# Shaping a nanobody against the toxin RelE

A lysine on a surface loop is the landmark of this site on RelE, a toxin from Aliarcobacter. Its long side chain can accept hydrophobic packing along its length, while its charged tip can form hydrogen bonds and salt bridges. The binder is a 125-residue nanobody, whose three variable loops are called CDR1, CDR2 and CDR3.

Target sequence: MIVKATSQFFKKRDSLISKGIISLEEYEETRDRFKANPKDPKIRPHKIDCKKSQTIISISIVNKQERILVNMKDCDDTIAIFSWIGKHREYEKIIKDSRNCKSIFIDCEEAQKALEV

Starting nanobody: QVQLVESGGGLVQAGGSLRLSCAASGRTQFIIAMGWFRQAPGKEREFVAAIDAFSGSTYYADSVKGRFTISRDNAKNTVYLQMNSLKPEDTAVYYCAAKVKFNNEYRSPSNYNYWGQGTQVTVSS

Co-folded model of the target and the binder:
């Protein structure tokens, strides 16, 4: 499994870090746990029920309420793309409205261009 | 690099019950779903049941709904198939399968990456 992220994800991550909402160390532990085991209970993984062609996994920042949404793509290899990060209240709005899955969906061409995490 | 080992097959009379087990080992952290398929002599392998490793959602073939129950023990990396009200038509080799693909297709054998050796279930009249 290859793990990547979007530039928009990093911009929003850095904003949360600059505001002291999460730390870089908390993000890095979350990333490393996901890379080792996407079902690691410390990151509280959940599958988001999106429309038929989209698979989104939600994970928590370790010891925090903040969530990462991971777009899972089967492109020659499985590519996991960190596509969104935010506070719990924003996350709850996204999971209640399946239309928001489309706003974070990426295709295999975009997945191949994504950045190293 | 996932190994699957089925157990619990055997001979049972119609109306009886069996419980199949499938133990997964190796790189089990990347398993997305586990399922059961069966194959009778001269027939193609058919879908029986599956369970999603993230949500716990279950899927059944119409021919087994209400009679068979799939469940999972996360701590043991083991899935079970409880087969009740068995019929002669349920006679087959039962295969455990593991899926590492993230799509939402649970019923097609082509979406499963790892397979067990199979266990025989024989239902006599």
């Amino acid at each position: 499994m290859i793990v990547k992220a979007t530039s928009q994800f990093f911009k929003k991550r850095d904003s949360l870090i600059s505001k002291g909402i999460i730390s870089l160390e908390e993000y890095e532990e979350t990333r490393d746990r996901f890379k080792a085991n996407p079902k690691d209970p410390k990151i509280r993984p959940h599958k988001i029920d999106c429309k038929k062609s989209q698979t989104i996994i939600s994970i928590s920042i370790v010891n925090k309420q903040e969530r990462i949404l991971v777009n899972m793509k089967d492109c020659d290899d499985t590519i996991a793309i960190f596509s969104w990060i935010g506070k719990h209240r924003e996350y709850e709005k996204i999971i209640k409205d399946s239309r928001n899955c489309k706003s974070i969906f990426i295709d295999c061409e975009e997945a191949q261009k994504a950045l190293e995490v | 690099q996932v190994q699957l080992v089925e157990s619990g097959g055997g001979l049972v009379q119609a109306g009886g019950s069996l419980r199949l087990s499938c133990a997964a080992s190796g790189r089990t952290q990347f398993i997305i779903a586990m399922g059961w398929f069966r194959q009778a002599p001269g027939k193609e392998r058919e879908f029986v049941a599956a369970i999603d490793a993230f949500s716990g959602s279950t899927y059944y073939a119409d021919s087994v709904k209400g009679r068979f129950t799939i469940s999972r023990d996360n701590a043991k990396n083991t899935v079970y198939l409880q087969m009740n009200s068995l019929k002669p038509e349920d006679t087959a080799v039962y295969y455990c399968a593991a899926k590492v693909k993230f799509n939402n297709e649970y019923r097609s054998p082509s979406n499963y990456n790892y397979w067990g050796q199979g266990t025989q279930v024989t239902v006599s009249s």

Numbering runs sequentially along each chain and follows no antibody scheme. All structures and outcomes here are model predictions, with no experimental test behind them.

The landmark is target K47, which initially forms a salt bridge with binder D52 and hydrogen bonds with binder N104 and Y106. CDR1 lies along the target loop from N37 to K39, and the tip of CDR3 rests on strand residues including target I57 and M72. Each step is compared with the parent, the best design up to that point.

## Step 1: F102W

Binder F102, in CDR3, packs against target T55, I57, M72 and T78, and its backbone hydrogen-bonds to target T55 and D74. With tryptophan here, the nanobody is expected to be a stronger binder, and it becomes the parent.

W102 keeps the backbone bonds and the packing on T55, I57 and M72, while exchanging T78 for target P38. The larger ring probably covers this mostly nonpolar patch more fully, even though binder A53 and F54 give up some packing.

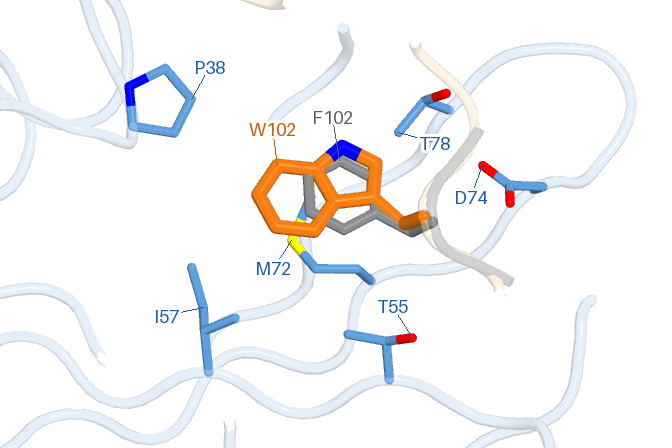
F102W beside target P38, T55, I57, M72, D74 and T78, with the old side chain in gray, the new one in orange and target residues in blue. In every panel, a dashed line is a polar contact in that particular model; the text goes by what most predictions agree on, which may be fewer bonds.

## Step 2: S55D

Binder S55, in CDR2, has no lasting contact with the target. An aspartate leaves predicted binding about the same, so the parent stays.

D55 finds no steady partner either. A negative charge might suit this lysine-rich site, but in this setting it appears to go unused.

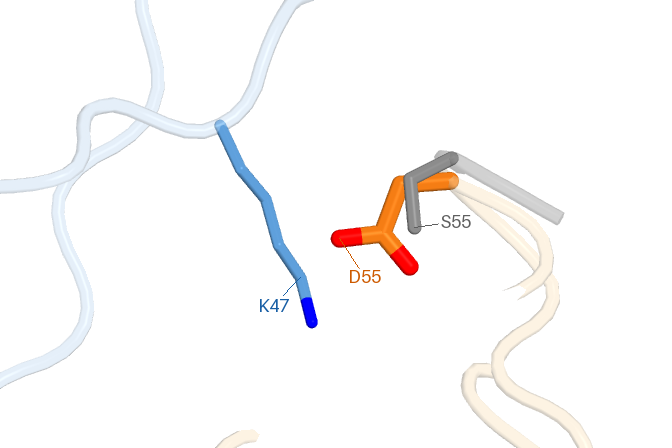
S55D, shown with target K47.

## Step 3: K101G

Binder K101, in CDR3, only grazes target D74. The glycine variant is expected to be a weaker binder and is dropped.

G101 also grazes D74, and binder F54 regains target I57, so the contacts do not explain the loss. Glycine may loosen the loop next to W102, or the lysine's charge may help near the aspartate.

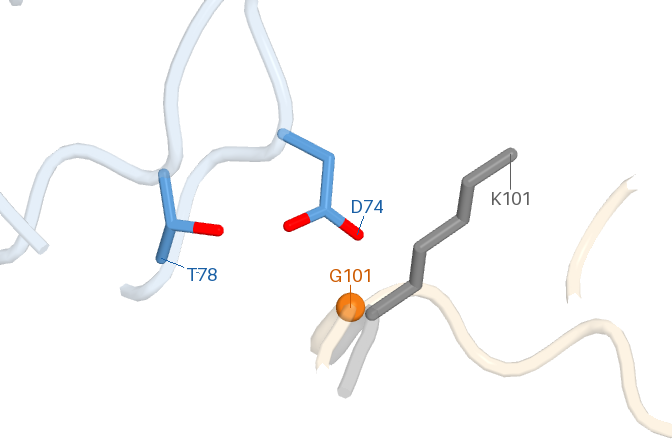
K101G, shown with target D74 and T78.

## Step 4: N104Y

In the parent, binder N104 of CDR3 lightly brushes target K47, K52 and T55. Changing it to tyrosine is expected to give a binder of similar strength, and the parent is retained.

Y104 does pack on target K52 and T55. Added contact, then, need not bring a predicted gain.

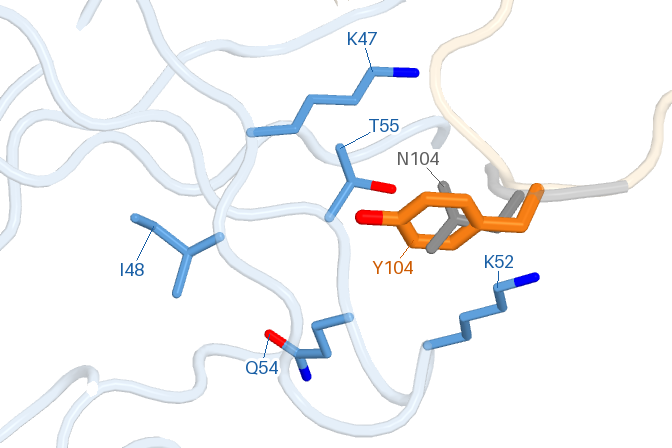
N104Y among target K47, I48, K52, Q54 and T55.

## Step 5: I31Y

Binder I31, in CDR1, hydrogen-bonds through its backbone to target K39. A weaker binder is expected with tyrosine, which is not kept.

The backbone bond survives, and binder F54 and N104 even gain contacts, leaving no evident cause at the interface. Perhaps isoleucine supports the shape of CDR1 better than a bulky ring does.

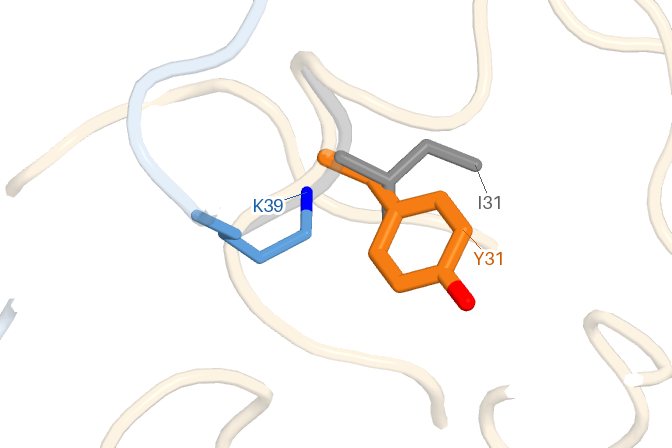
I31Y, shown with target K39.

## Step 6: F30L + W102F

Binder F30, in CDR1, packs on target P38. Binder W102 touches the same proline, along with target T55, I57 and M72. The double substitution is expected to be a much weaker binder, so the parent stands.

L30 leaves P38 and only skims target K39. F102 returns to its original contacts, and binder N103 loses its backbone bond to target D74. Aromatic rings pack well against proline, and neither position now reaches it, although binder F54 does. Undoing step 1 probably accounts for part of the loss, but the share due to F30L is not isolated.

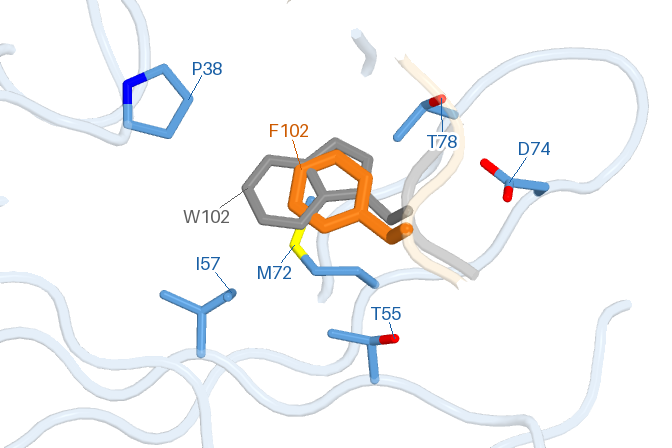
W102F, shown with target P38, T55, I57, M72, D74 and T78.

## Step 7: Y106D

Binder Y106, in CDR3, hydrogen-bonds to target K47. Aspartate at this position is expected to make a weaker binder and is set aside.

D106 has no steady target contact. Its charge complements lysine, but its side chain is probably too short to reach where the tyrosine hydroxyl did.

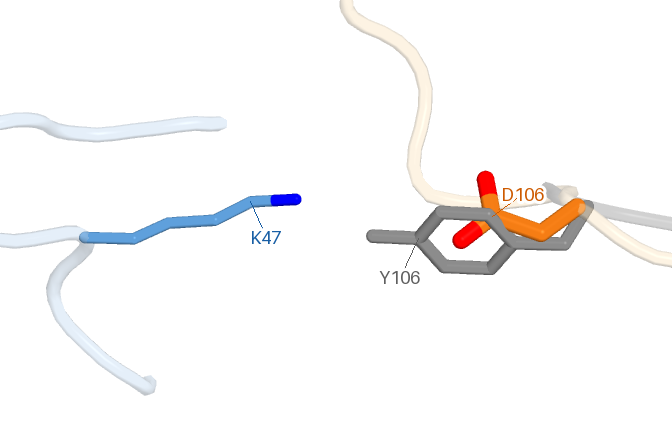
Y106D, shown with target K47.

## Step 8: V100R + W102L

Binder V100, in CDR3, makes slight contact with target T78, while W102 spans the patch from target P38 to M72. Together, these substitutions yield what is expected to be a far weaker binder, and neither is carried forward.

The nanobody shifts on the target. R100 has no stable partner, L102 packs only on target T55, and binder Q29, F30 and N103 lose their holds on target N37, P38 and D74, respectively. Leucine may be too small for the patch, and arginine may be hard to accommodate; this step cannot separate the two effects.

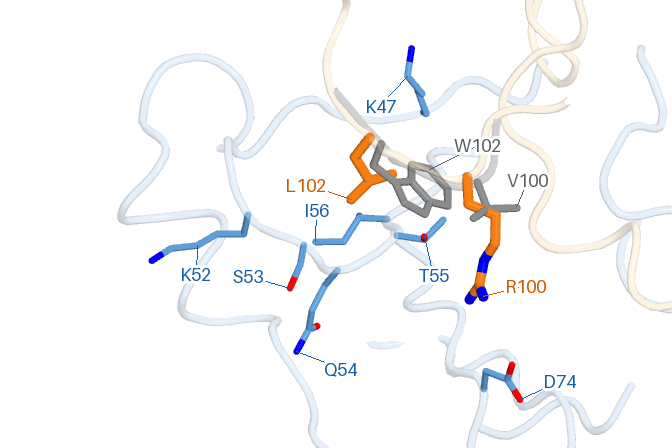
V100R + W102L, with the old binder laid onto the new pose, near target K47, K52, S53, Q54, T55, I56 and D74.

## Step 9: V100S

The parent's V100 sits at the margin of the interface, just touching target T78. With serine, the nanobody is expected to bind about as well as before, and the parent is unchanged.

S100 is equally marginal, although binder F54, W102 and N104 pick up contacts. The hydrophobic character of valine seems to matter little here.

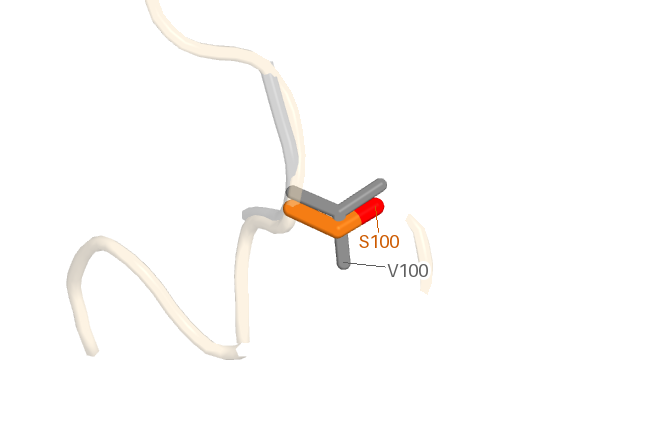
Close-up of V100S, with no target residue near enough to be drawn.

## Step 10: F54Y

Binder F54, in CDR2, packs against target K39, P45 and K47. Adding a hydroxyl gives a design expected to be a weaker binder, so phenylalanine stays.

Y54 keeps that packing and extends to target P38 and I57, and binder N104 gains a hydrogen bond to K47. However, binder W102 loses P38. The two rings may compete for space, or the hydroxyl may be poorly suited to its nonpolar surroundings.

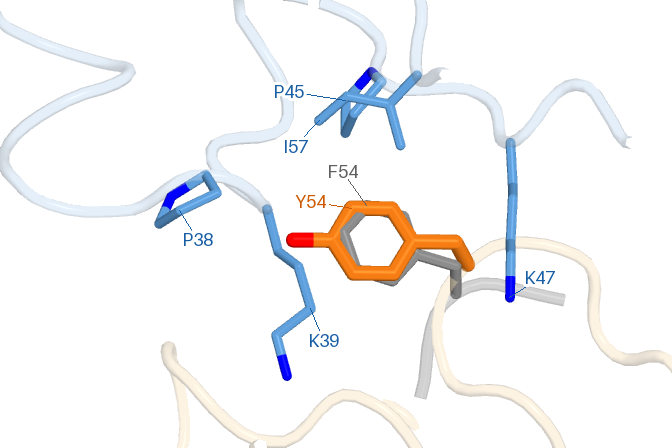
F54Y, shown with target P38, K39, P45, K47 and I57.

## Step 11: I32Y

Binder I32, in CDR1, makes only glancing contact with target K47. The tyrosine variant is expected to be a stronger binder and takes over as the parent.

Y32 hydrogen-bonds to K47 and packs on target T55. Elsewhere, binder F54 gains target I57, W102 gains target T78, and N103 gains a hydrogen bond to target D74. Tyrosine probably succeeds because its ring fills space while carrying a polar group out to the lysine.

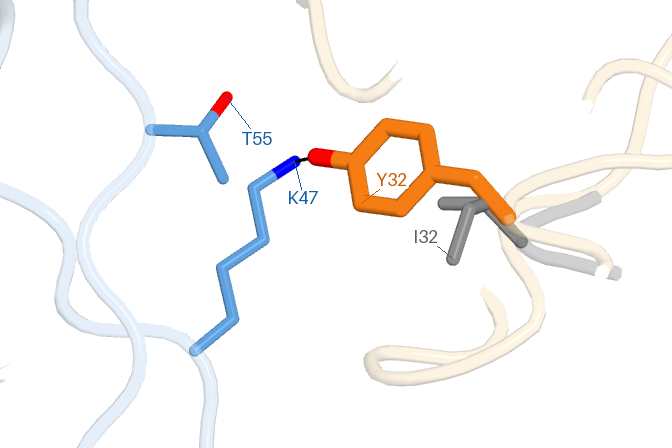
I32Y, shown with target K47 and T55.

## Step 12: T28K

Binder T28, in CDR1, makes a backbone hydrogen bond to target K39. Lysine is expected to leave the nanobody a weaker binder and is not adopted.

K28 has no lasting contact. Binder I31 also loses its backbone bond to K39, and Q29 comes off target N37, although F30 now packs on K39. Repulsion between the lysines, or a change in loop shape, may unsettle CDR1.

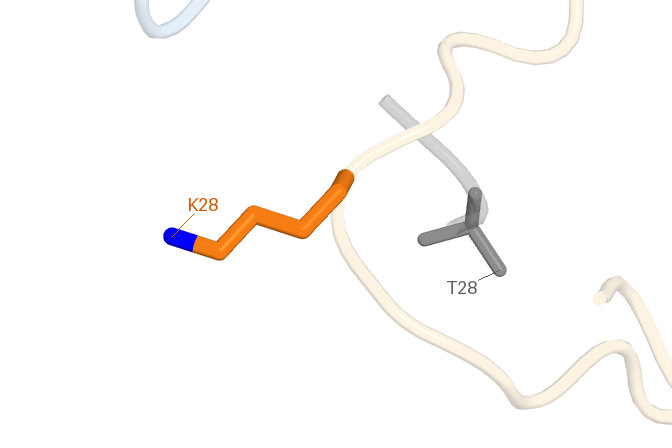
T28K, with the old binder laid onto the new pose and no target residue close enough to be drawn.

## Step 13: W102Q

In this parent, binder W102 packs on target P38, I57, M72 and T78, with backbone bonds to target T55 and D74. With glutamine, a much weaker binder is expected, and tryptophan is retained.

The variant has no reliably predicted binding arrangement, so its contacts cannot be interpreted. A smaller, polar side chain is probably a poor cover for this hydrophobic patch.

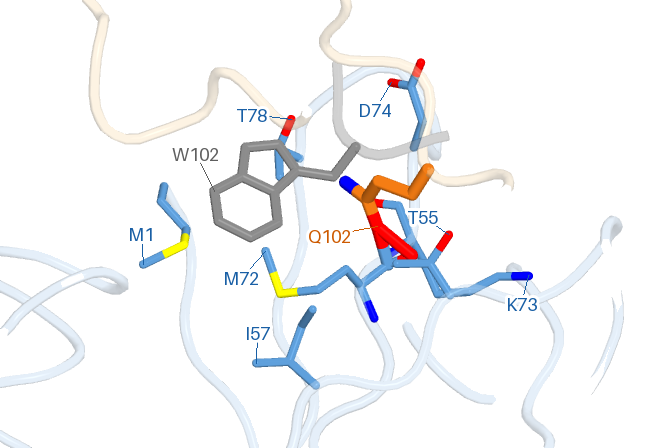
W102Q, shown with target M1, T55, I57, M72, K73, D74 and T78.

## Step 14: F54I + S55D

Binder F54 now packs on target K39, P45 and I57, while its neighbor S55 has no steady contact. This pair of substitutions is expected to produce a stronger binder, which becomes the parent.

I54 packs on target K39 and K47, and D55 both packs on K47 and forms a salt bridge with it. Binder Y32 gains packing on K47 too, while W102 loses target T78 and N104 loses a hydrogen bond to target T55.

S55D alone made no appreciable difference in step 2. The smaller isoleucine may let the aspartate approach the lysine, but Y32 has also arrived since then and F54I is not tested alone, so the credit belongs to the pair.

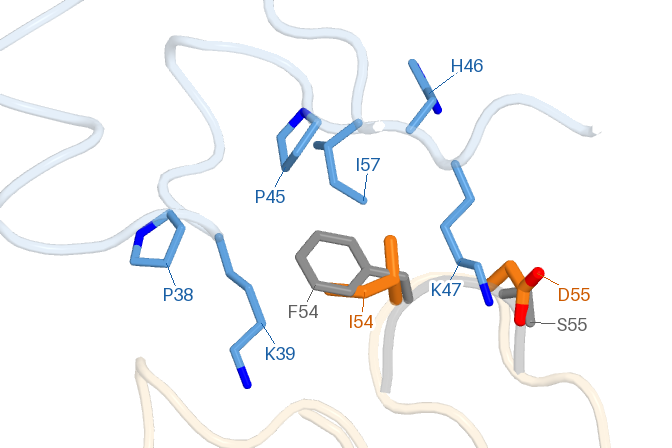
F54I + S55D, shown with target P38, K39, P45, H46, K47 and I57.

## Step 15: D52L + N103G

Binder D52, in CDR2, forms a salt bridge with target K47, and binder N103, in CDR3, hydrogen-bonds to target D74. The resulting nanobody is expected to be a far weaker binder, and the parent is kept.

L52 only brushes K47, while G103 bonds to D74 through its backbone. Binder Y32 loses its packing on target K47 and T55, and I54 trades target K39 for P45. Losing the salt bridge and loosening CDR3 are both plausible causes, and neither is isolated.

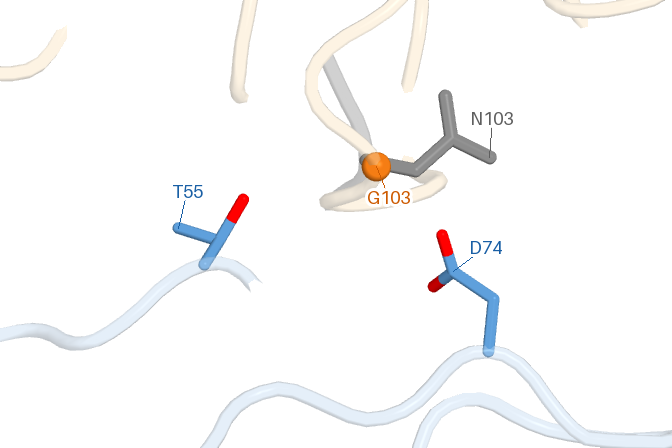
N103G, shown with target T55 and D74.

## The resulting design

The best design overall comes from step 14 and carries I32Y + F54I + S55D + F102W. It is expected to be a much stronger binder than the starting nanobody, and its interface is predicted with confidence.

Final nanobody: QVQLVESGGGLVQAGGSLRLSCAASGRTQFIYAMGWFRQAPGKEREFVAAIDAIDGSTYYADSVKGRFTISRDNAKNTVYLQMNSLKPEDTAVYYCAAKVKWNNEYRSPSNYNYWGQGTQVTVSS

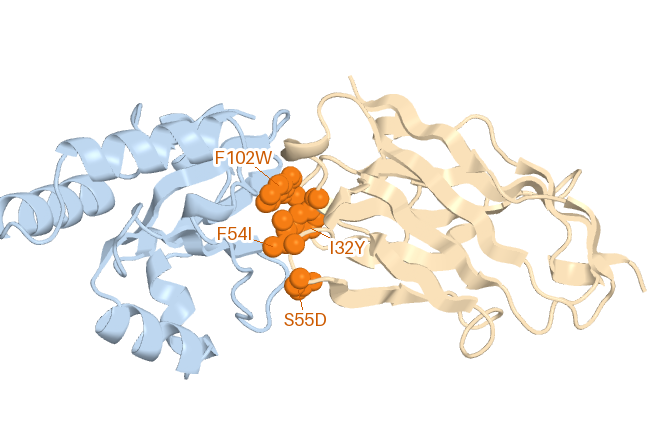
The final complex, with the target in pale blue, the binder in pale orange and the side chains that differ from the start as orange spheres.

## What this target wants from a binder

The predictions favor a large aromatic side chain at binder position 102, with tryptophan the best of those tried. In the final design it covers target M1, P38, I57 and M72, and binder F30 also packs on M1 and P38.

Around target K47, they favor polar and acidic groups that can reach the lysine: tyrosines at binder positions 32 and 106, and aspartate at 55 together with isoleucine at 54. Binder D52 and N104 complete this cluster, and N103 holds target D74. Along target K39, the predictions favor keeping binder T28 and I31, whose backbones supply the hydrogen bonds.

The predictions disfavor smaller or polar replacements for W102, tyrosine at binder position 31 or 54, glycine at 101, a short acid at 106 and lysine at 28. Added positive charge near target K39 deserves caution, since binder framework residue R72 already lies close to it. Serine at binder position 100 and tyrosine at 104 are tolerated, but offer no predicted gain.